Client: The target is the uncharacterized protein y4eN from Sinorhizobium fredii. What chemical problem does this site pose?

Consultant: A binder has to satisfy the backbone hydrogen bonds of an exposed strand edge and cover the hydrophobic side chains beside it, while accommodating basic residues around the rim. The structures and binding changes here all come from computation, with none measured.

Client: The target sequence is: MKFLIDECLSPELAKMAIEKGHGETSHVVWMKLGGLKDWELKPIILEGDWTFVTKNSVDFRGPKDKPGTKGQYADVAIHAGLICLNGHPAWTSTCRSSCLSRR

The starting minibinder, 65 residues long, is: QPETVVTIEYYSSNGDYIRIKIKEDGSVEIWFNGKKFSEDDDPPEIVKDIIRIILSFAGYDVKFN

Computed backbone of the complex, before any changes:
């Protein structure tokens, strides 16, 4: 799997994934995609066949009780997967403005 | 009951949904499409890979039966 780590998550997650053998893993900031809206990131994620890793998954996953029904991936037949992370402070990036602007 | 401290969710293109809950006592709950795995079930390899990589960053070592 190759992971694309969302801007609101620490680049350390990407470095650790590379060290664990996922050498194609990257981060939104490393790819100069910082500040893009969810609908702008979606085609890039899909074209690159990325497993996308994000903290704020509502816009991508949709409702918690019905995942995949209304999110950005609801109309996508083929994707490399979506991972949503919550709960650990060390995973949070210090670049808050992009995370706060994502709705 | 111990509180959940970490949640990891995986959504695949075939519609499979995996939710992993790490509790404050270090125990792990795995939910597949709304059903909790029994303690003797073996999770899919994708779930194990996600858990090993991501939780090692936070210092959690998770073992599978």
């Amino acid at each position: 799997m190759k992971f694309l780590i969302d801007e609101c998550l620490s680049p350390e997650l990407a470095k650790m994934a590379i060290e664990k053998g996922h050498g194609e893993t990257s981060h939104v900031v490393w790819m100069k995609l910082g500040g893009l809206k969810d609908w702008e990131l979606k085609p890039i994620i899909l074209e690159g066949d990325w497993t996308f890793v994000t903290k704020n998954s509502v816009d991508f996953r949709g409702p918690k009780d019905k995942p995949g029904t209304k999110g950005q991936y609801a109309d996508v037949a083929i994707h490399a997967g979506l991972i949503c992370l919550n709960g650990h402070p060390a995973w949070t990036s210090t670049c808050r403005s992009s995370c706060l602007s994502r709705r | 009951q111990p509180e959940t401290v970490v949640t990891i969710e995986y959504y695949s293109s075939n519609g499979d949904y995996i939710r992993i809950k790490i509790k404050e006592d270090g125990s792990v709950e795995i939910w597949f499409n709304g059903k909790k795995f029994s303690e003797d079930d073996d999770p899919p390899e994708i779930v194990k890979d996600i858990i090993r990589i991501i939780l090692s960053f936070a210092g959690y070592d998770v073992k599978f039966n």

How do they meet?

Consultant: The binder's first strand pairs with the target, with Thr7, Glu9 and Tyr11 making backbone hydrogen bonds to target Asn86, Cys84 and Leu82. Glu9 also forms a salt bridge with target Arg61. From the binder's helix, Ile53 rests on target Phe3 and His22, Phe57 on target Leu13 and Ala17, and Ala58 on target Trp91.

Client: What do Y10F and I50L do together?

Consultant: Predicted binding is unchanged. Without its hydroxyl, the binder's ring at position 10 still lies against target Gly81 and Ile83. Both it and Leu50 in the helix now reach target Met1, without evident benefit. The parent sequence, meaning the best design so far, changes only when a variant improves on it.

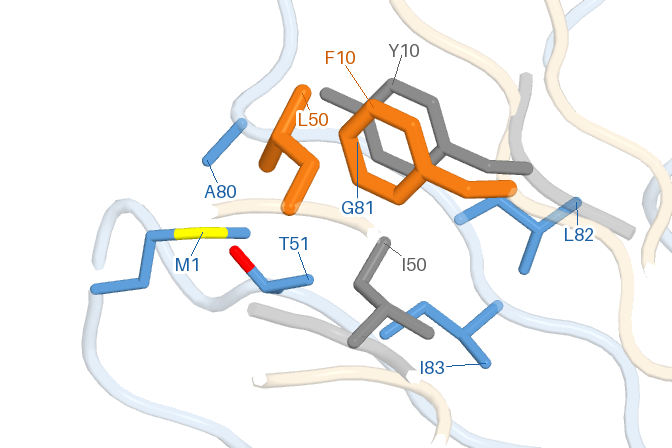
Y10F and I50L near target Met1, Gly81 and Ile83, with old side chains gray, new ones orange and target residues blue. Throughout, dashed lines are the polar contacts of just the one model drawn; the description keeps to bonds found in a majority of the models.

Client: What about I8V with S13L?

Consultant: The pair is predicted to be harmful. Binder Val8 still touches target Leu85, but loop residue Leu13 cannot make serine's hydrogen bond to the backbone of target His79, and instead leans on Ala77 and Ile78. That lost bond is a plausible cause, though neither substitution is isolated.

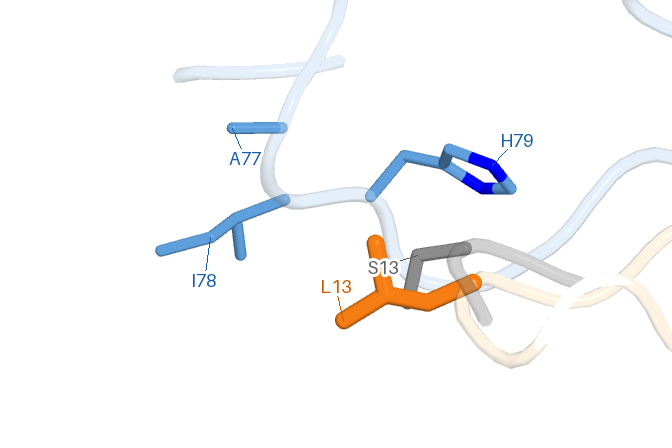
S13L beside target Ala77, Ile78 and His79.

Client: And A58H, in the helix?

Consultant: It is predicted to be neutral. Histidine keeps alanine's contact with target Trp91, adds a hydrogen bond to it and reaches Ala90. The cost of removing water from a polar ring may cancel those gains.

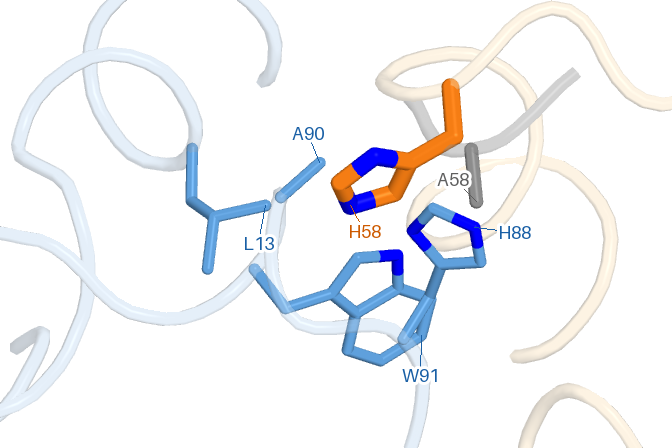
A58H beside target Ala90 and Trp91.

Client: How does Y11L with Y17V fare?

Consultant: This variant leaves predicted binding unchanged. Binder Leu11 gives up tyrosine's contacts with target Pro67, Gly68 and His79 and settles against Leu82, keeping the backbone bond. On the binder's second strand, Val17 touches target Pro67 as tyrosine does. Neither substitution is kept.

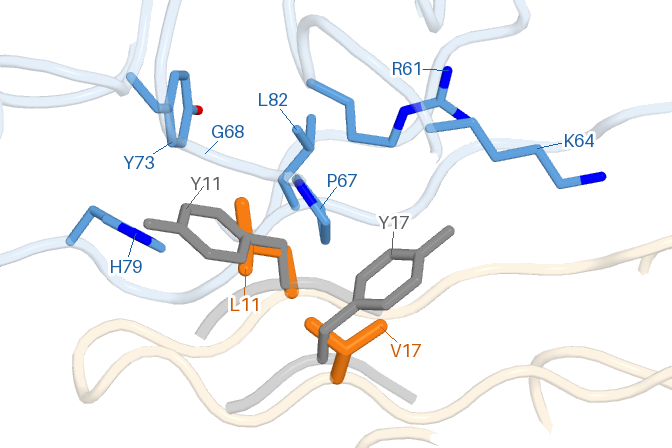
Y11L and Y17V near target Pro67, His79 and Leu82.

Client: What does Y11F do?

Consultant: It is predicted to be harmless. Phenylalanine covers target Pro67, Gly68 and His79 just as tyrosine does, suggesting that the hydroxyl contributes little.

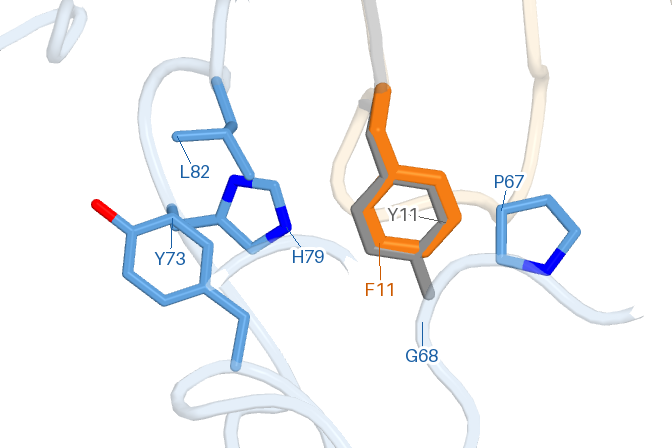
Y11F beside target Pro67, Gly68 and His79.

Client: And S12Q, next door?

Consultant: Predicted binding stays about the same. Binder Ser12 only grazes target His79 and Gly81, and the longer glutamine merely brushes His79, so neither seems to carry much of the interface.

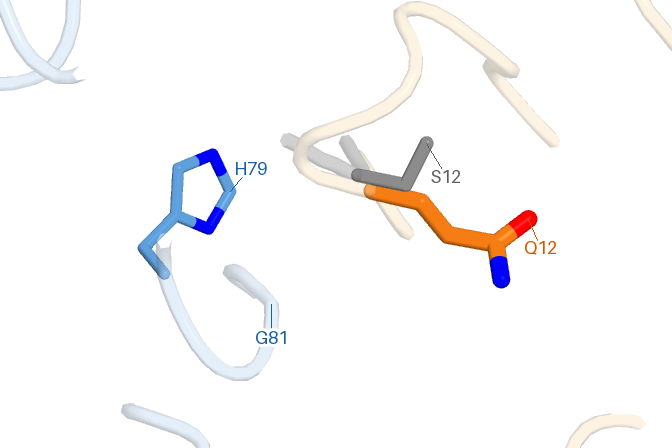
S12Q near target His79 and Gly81.

Client: What happens with Y17L?

Consultant: The substitution is predicted to be neutral. Leucine takes over the contact with target Pro67, which apparently does not require an aromatic ring in this parent sequence.

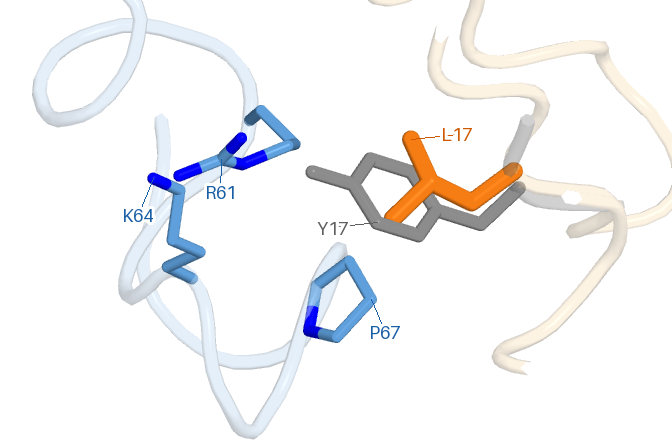
Y17L near target Arg61, Lys64 and Pro67.

Client: How about T7K?

Consultant: Predicted binding is unchanged. The backbone bond to target Asn86 survives, and lysine also lies along that residue. Its positive charge sits near target Lys64, so repulsion may offset the added contact.

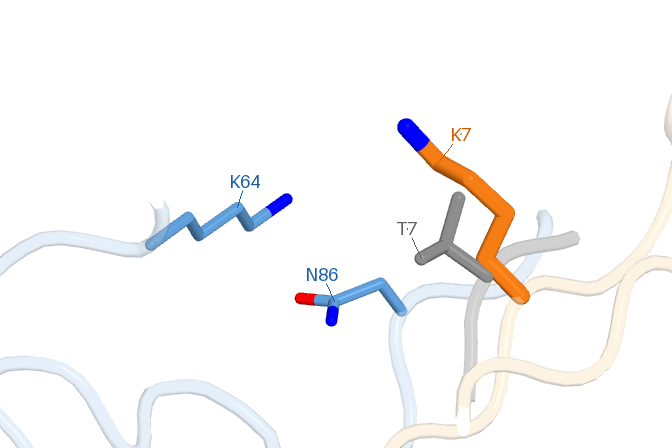
T7K near target Lys64 and Asn86.

Client: What does F57V do in the helix?

Consultant: It is predicted to be harmless. Valine keeps target Leu13, loses Ala17 and picks up Glu12, Met16 and Trp91. Those alternative contacts may compensate for the missing ring.

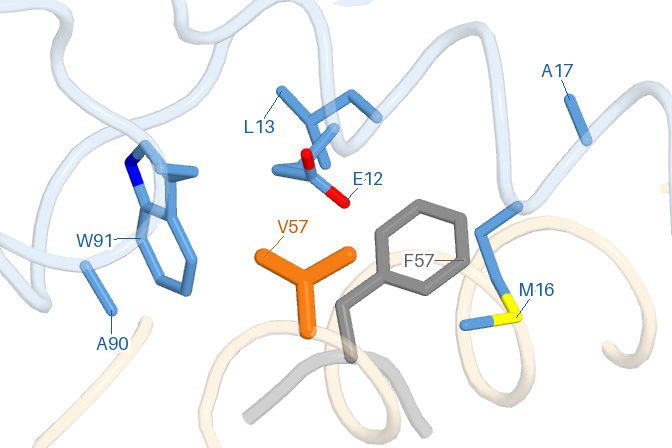
F57V among target Glu12, Leu13, Met16, Ala17 and Trp91.

Client: And Y11L alone?

Consultant: This variant is predicted to bind far more tightly, and it becomes the parent sequence. Leucine again leaves target Pro67, Gly68 and His79 for Leu82, its backbone partner, while binder Glu9 gains side-chain contact with target Arg61 and Cys84. An aliphatic side chain may let the paired strands fit better than either aromatic ring does. The earlier pairing with Y17V shows no such gain, which suggests that valine at 17 masks the benefit.

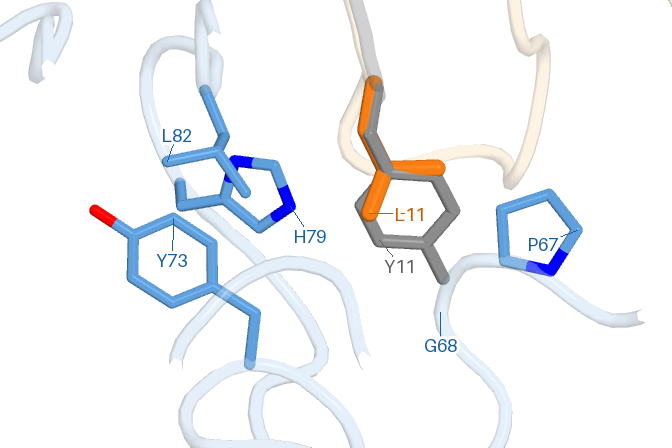
Y11L near target Pro67, His79 and Leu82.

Client: On that parent sequence, what about I53A with F57V?

Consultant: Together they are predicted to be neutral. Binder Ala53 largely withdraws from target Phe3 and His22. Phe57, which in this parent sequence touches target Phe3, Leu13, Ala17 and Leu85, retains only Phe3 as valine. The contacts do not explain why so much lost packing is tolerated.

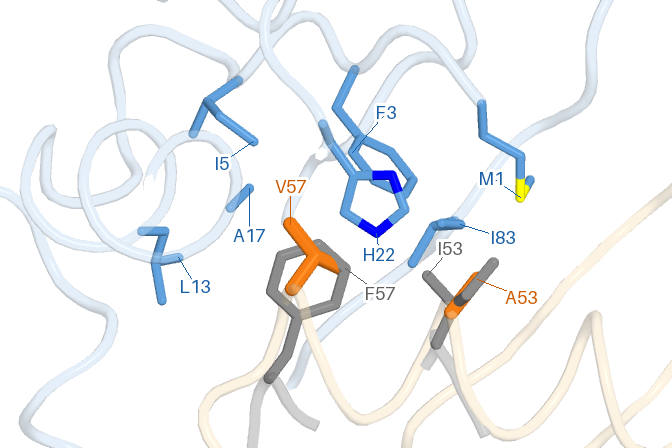
I53A and F57V near target Phe3, Leu13, Ala17 and His22.

Client: What is the effect of E9F?

Consultant: Predicted binding is reduced. Phenylalanine preserves the backbone bond to target Cys84, still lies against Arg61 and adds Pro67, but it cannot form the salt bridge to Arg61. Pairing that charge seems to matter more than adding hydrophobic surface, and Glu9 stays.

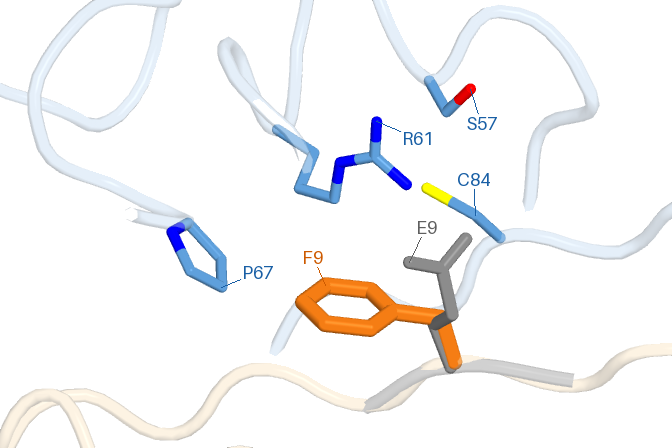
E9F beside target Arg61, Pro67 and Cys84.

Client: And F57V by itself in this background?

Consultant: It is again predicted to be harmless. Valine touches target Phe3 and Val53 in place of the ring's broader patch. This hydrophobic surface appears to accept either size, and the parent sequence keeps Phe57.

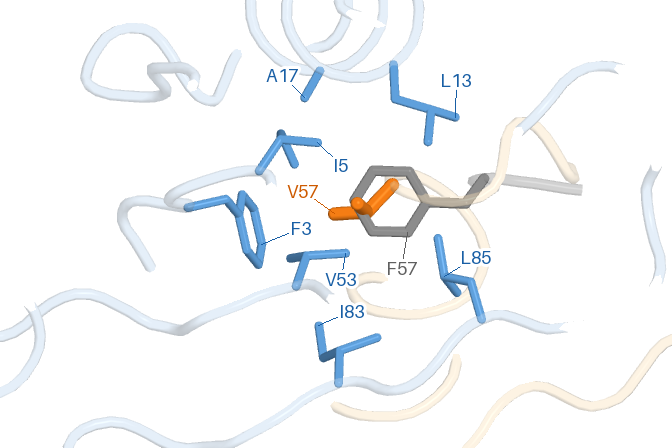
F57V among target Phe3, Leu13, Val53 and Leu85.

Client: What about I53S?

Consultant: It is predicted to be slightly helpful and is carried forward. Isoleucine presses on target Phe3 and His22, whereas serine only skims them. The binder shifts, so that its Ser56 hydrogen-bonds to target His22 and its Tyr10 reaches target Met1, while several contacts with target Trp91 disappear. The gain may come from that repositioning. Small size alone is a doubtful explanation, since alanine here brings no gain alongside F57V.

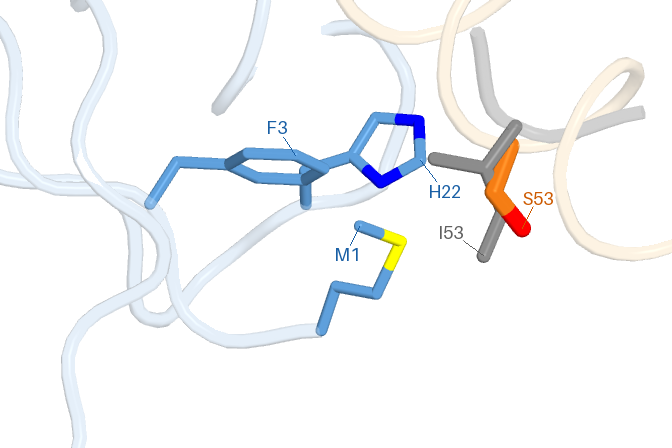
I53S near target Met1, Phe3 and His22.

Client: How do S27E and A58V fare together?

Consultant: Predicted binding is slightly improved, and both join the parent sequence. On the binder's third strand, Ser27 hardly reaches target Arg96, but glutamate forms a salt bridge with it. In the helix, Val58 meets target Leu85, where alanine has only glancing contacts with Leu13, Pro89 and Ala90. Both changes make chemical sense, but their contributions cannot be separated.

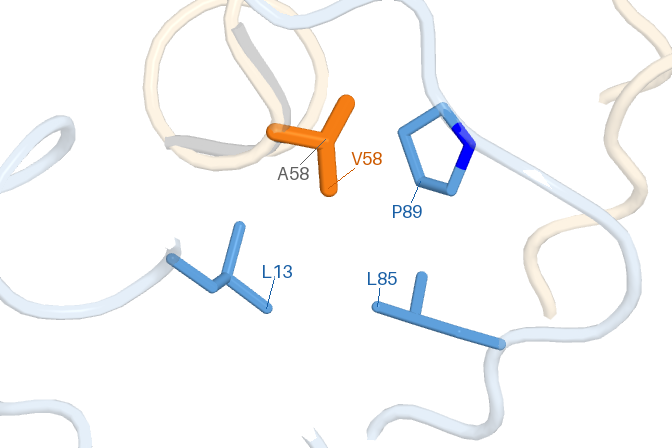
A58V near target Leu13, Leu85 and Pro89.

Client: What does Y17F do?

Consultant: It is predicted to be neutral. The ring stays on target Pro67 and also touches Arg61, so this hydroxyl looks dispensable.

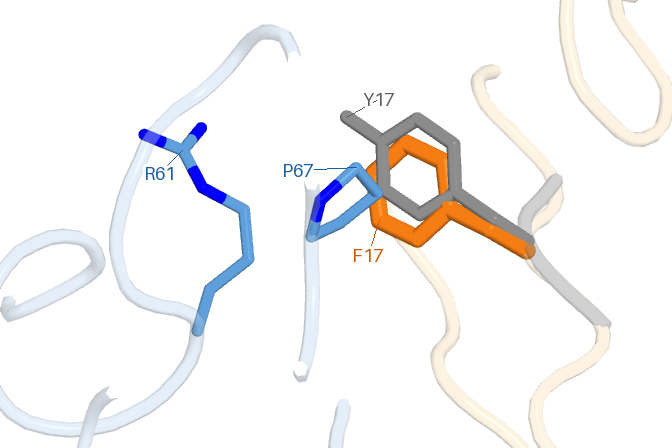
Y17F beside target Arg61 and Pro67.

Client: And G59F, in the loop after the helix?

Consultant: Predicted binding is unchanged. Glycine makes little contact, while phenylalanine reaches target Leu13 and Trp91. However, the binder moves, and its Asp25 and Gly26 lose backbone hydrogen bonds to target Arg96. The gains and losses may balance.

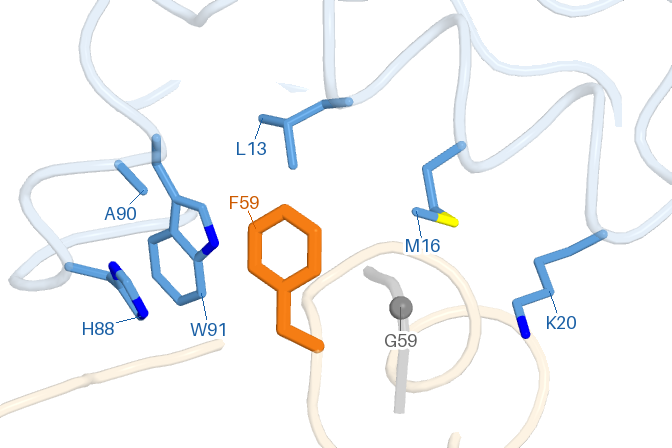
G59F near target Leu13 and Trp91.

Client: What about V28I with F64Q?

Consultant: This variant is predicted to bind more weakly. Binder Val28 sits against target Cys95 and Arg96 and pairs with the Arg96 backbone, while binder Phe64 covers target Leu100 and Ser101. Neither replacement holds a lasting contact, and the binder shifts. Extra bulk at 28, lost hydrophobic surface at 64, or both could be responsible.

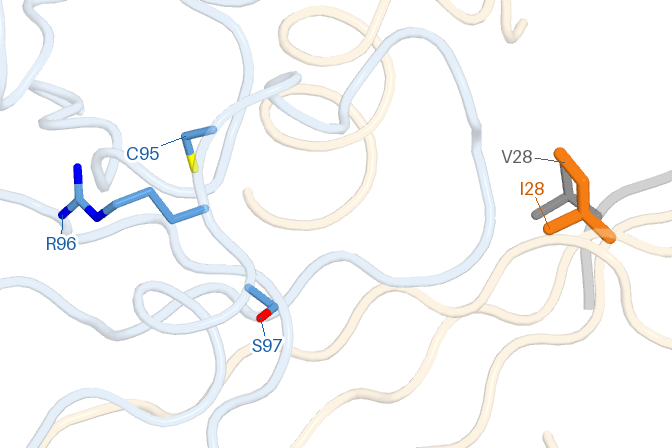
V28I near target Cys95, Arg96 and Ser97.

Client: How does S12G fare?

Consultant: It is predicted to be harmless. Glycine, like serine, scarcely meets target His79. The binder shifts, losing backbone bonds to target Arg96 while its Val6, Ile22 and Val58 gain contact with target Trp91, perhaps an even exchange.

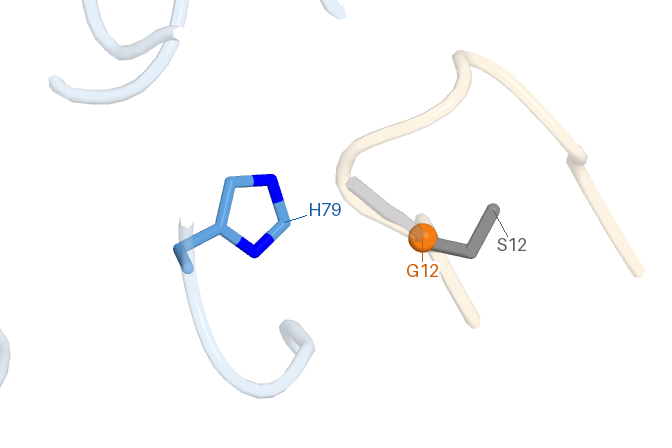
S12G near target His79.

Client: Which design comes out best overall?

Consultant: The one carrying Y11L, S27E, I53S and A58V. It is predicted to bind far more tightly than the starting design, and its interface is modelled with confidence. Its sequence is: QPETVVTIEYLSSNGDYIRIKIKEDGEVEIWFNGKKFSEDDDPPEIVKDIIRSILSFVGYDVKFN

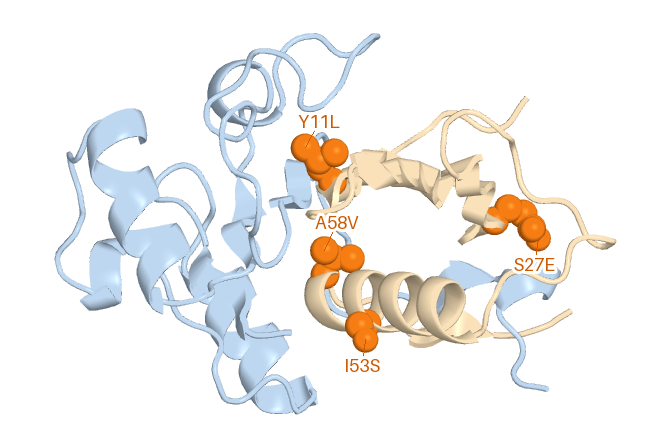
The final complex, with the target pale blue, the binder pale orange and side chains that differ from the start as orange spheres.

Client: So what does this target want from a binder?

Consultant: The predictions favor a strand that pairs through binder positions 7, 9 and 11 with target Asn86, Cys84 and Leu82. Leucine is preferred to an aromatic ring at 11, giving the largest gain, and glutamate at 9 suits target Arg61. Serine at 13 supplies a hydrogen bond to the backbone of target His79.

In the helix, they favor hydrophobic side chains at 57 and 58 against the target patch around Phe3, Leu13 and Leu85, with phenylalanine or valine acceptable at 57, and serine slightly ahead of isoleucine at 53. The best model also holds the target's C-terminal stretch, with binder Glu27 and Val28 at target Arg96, binder Asp61 and Lys63 pairing with the target backbone, and binder Phe64 on target Leu100.

They argue against trading the charge at 9 for phenylalanine, against combining Leu11 with Val17, and against the pairs I8V with S13L and V28I with F64Q. Added contacts alone are a poor guide, since many leave predicted binding unchanged.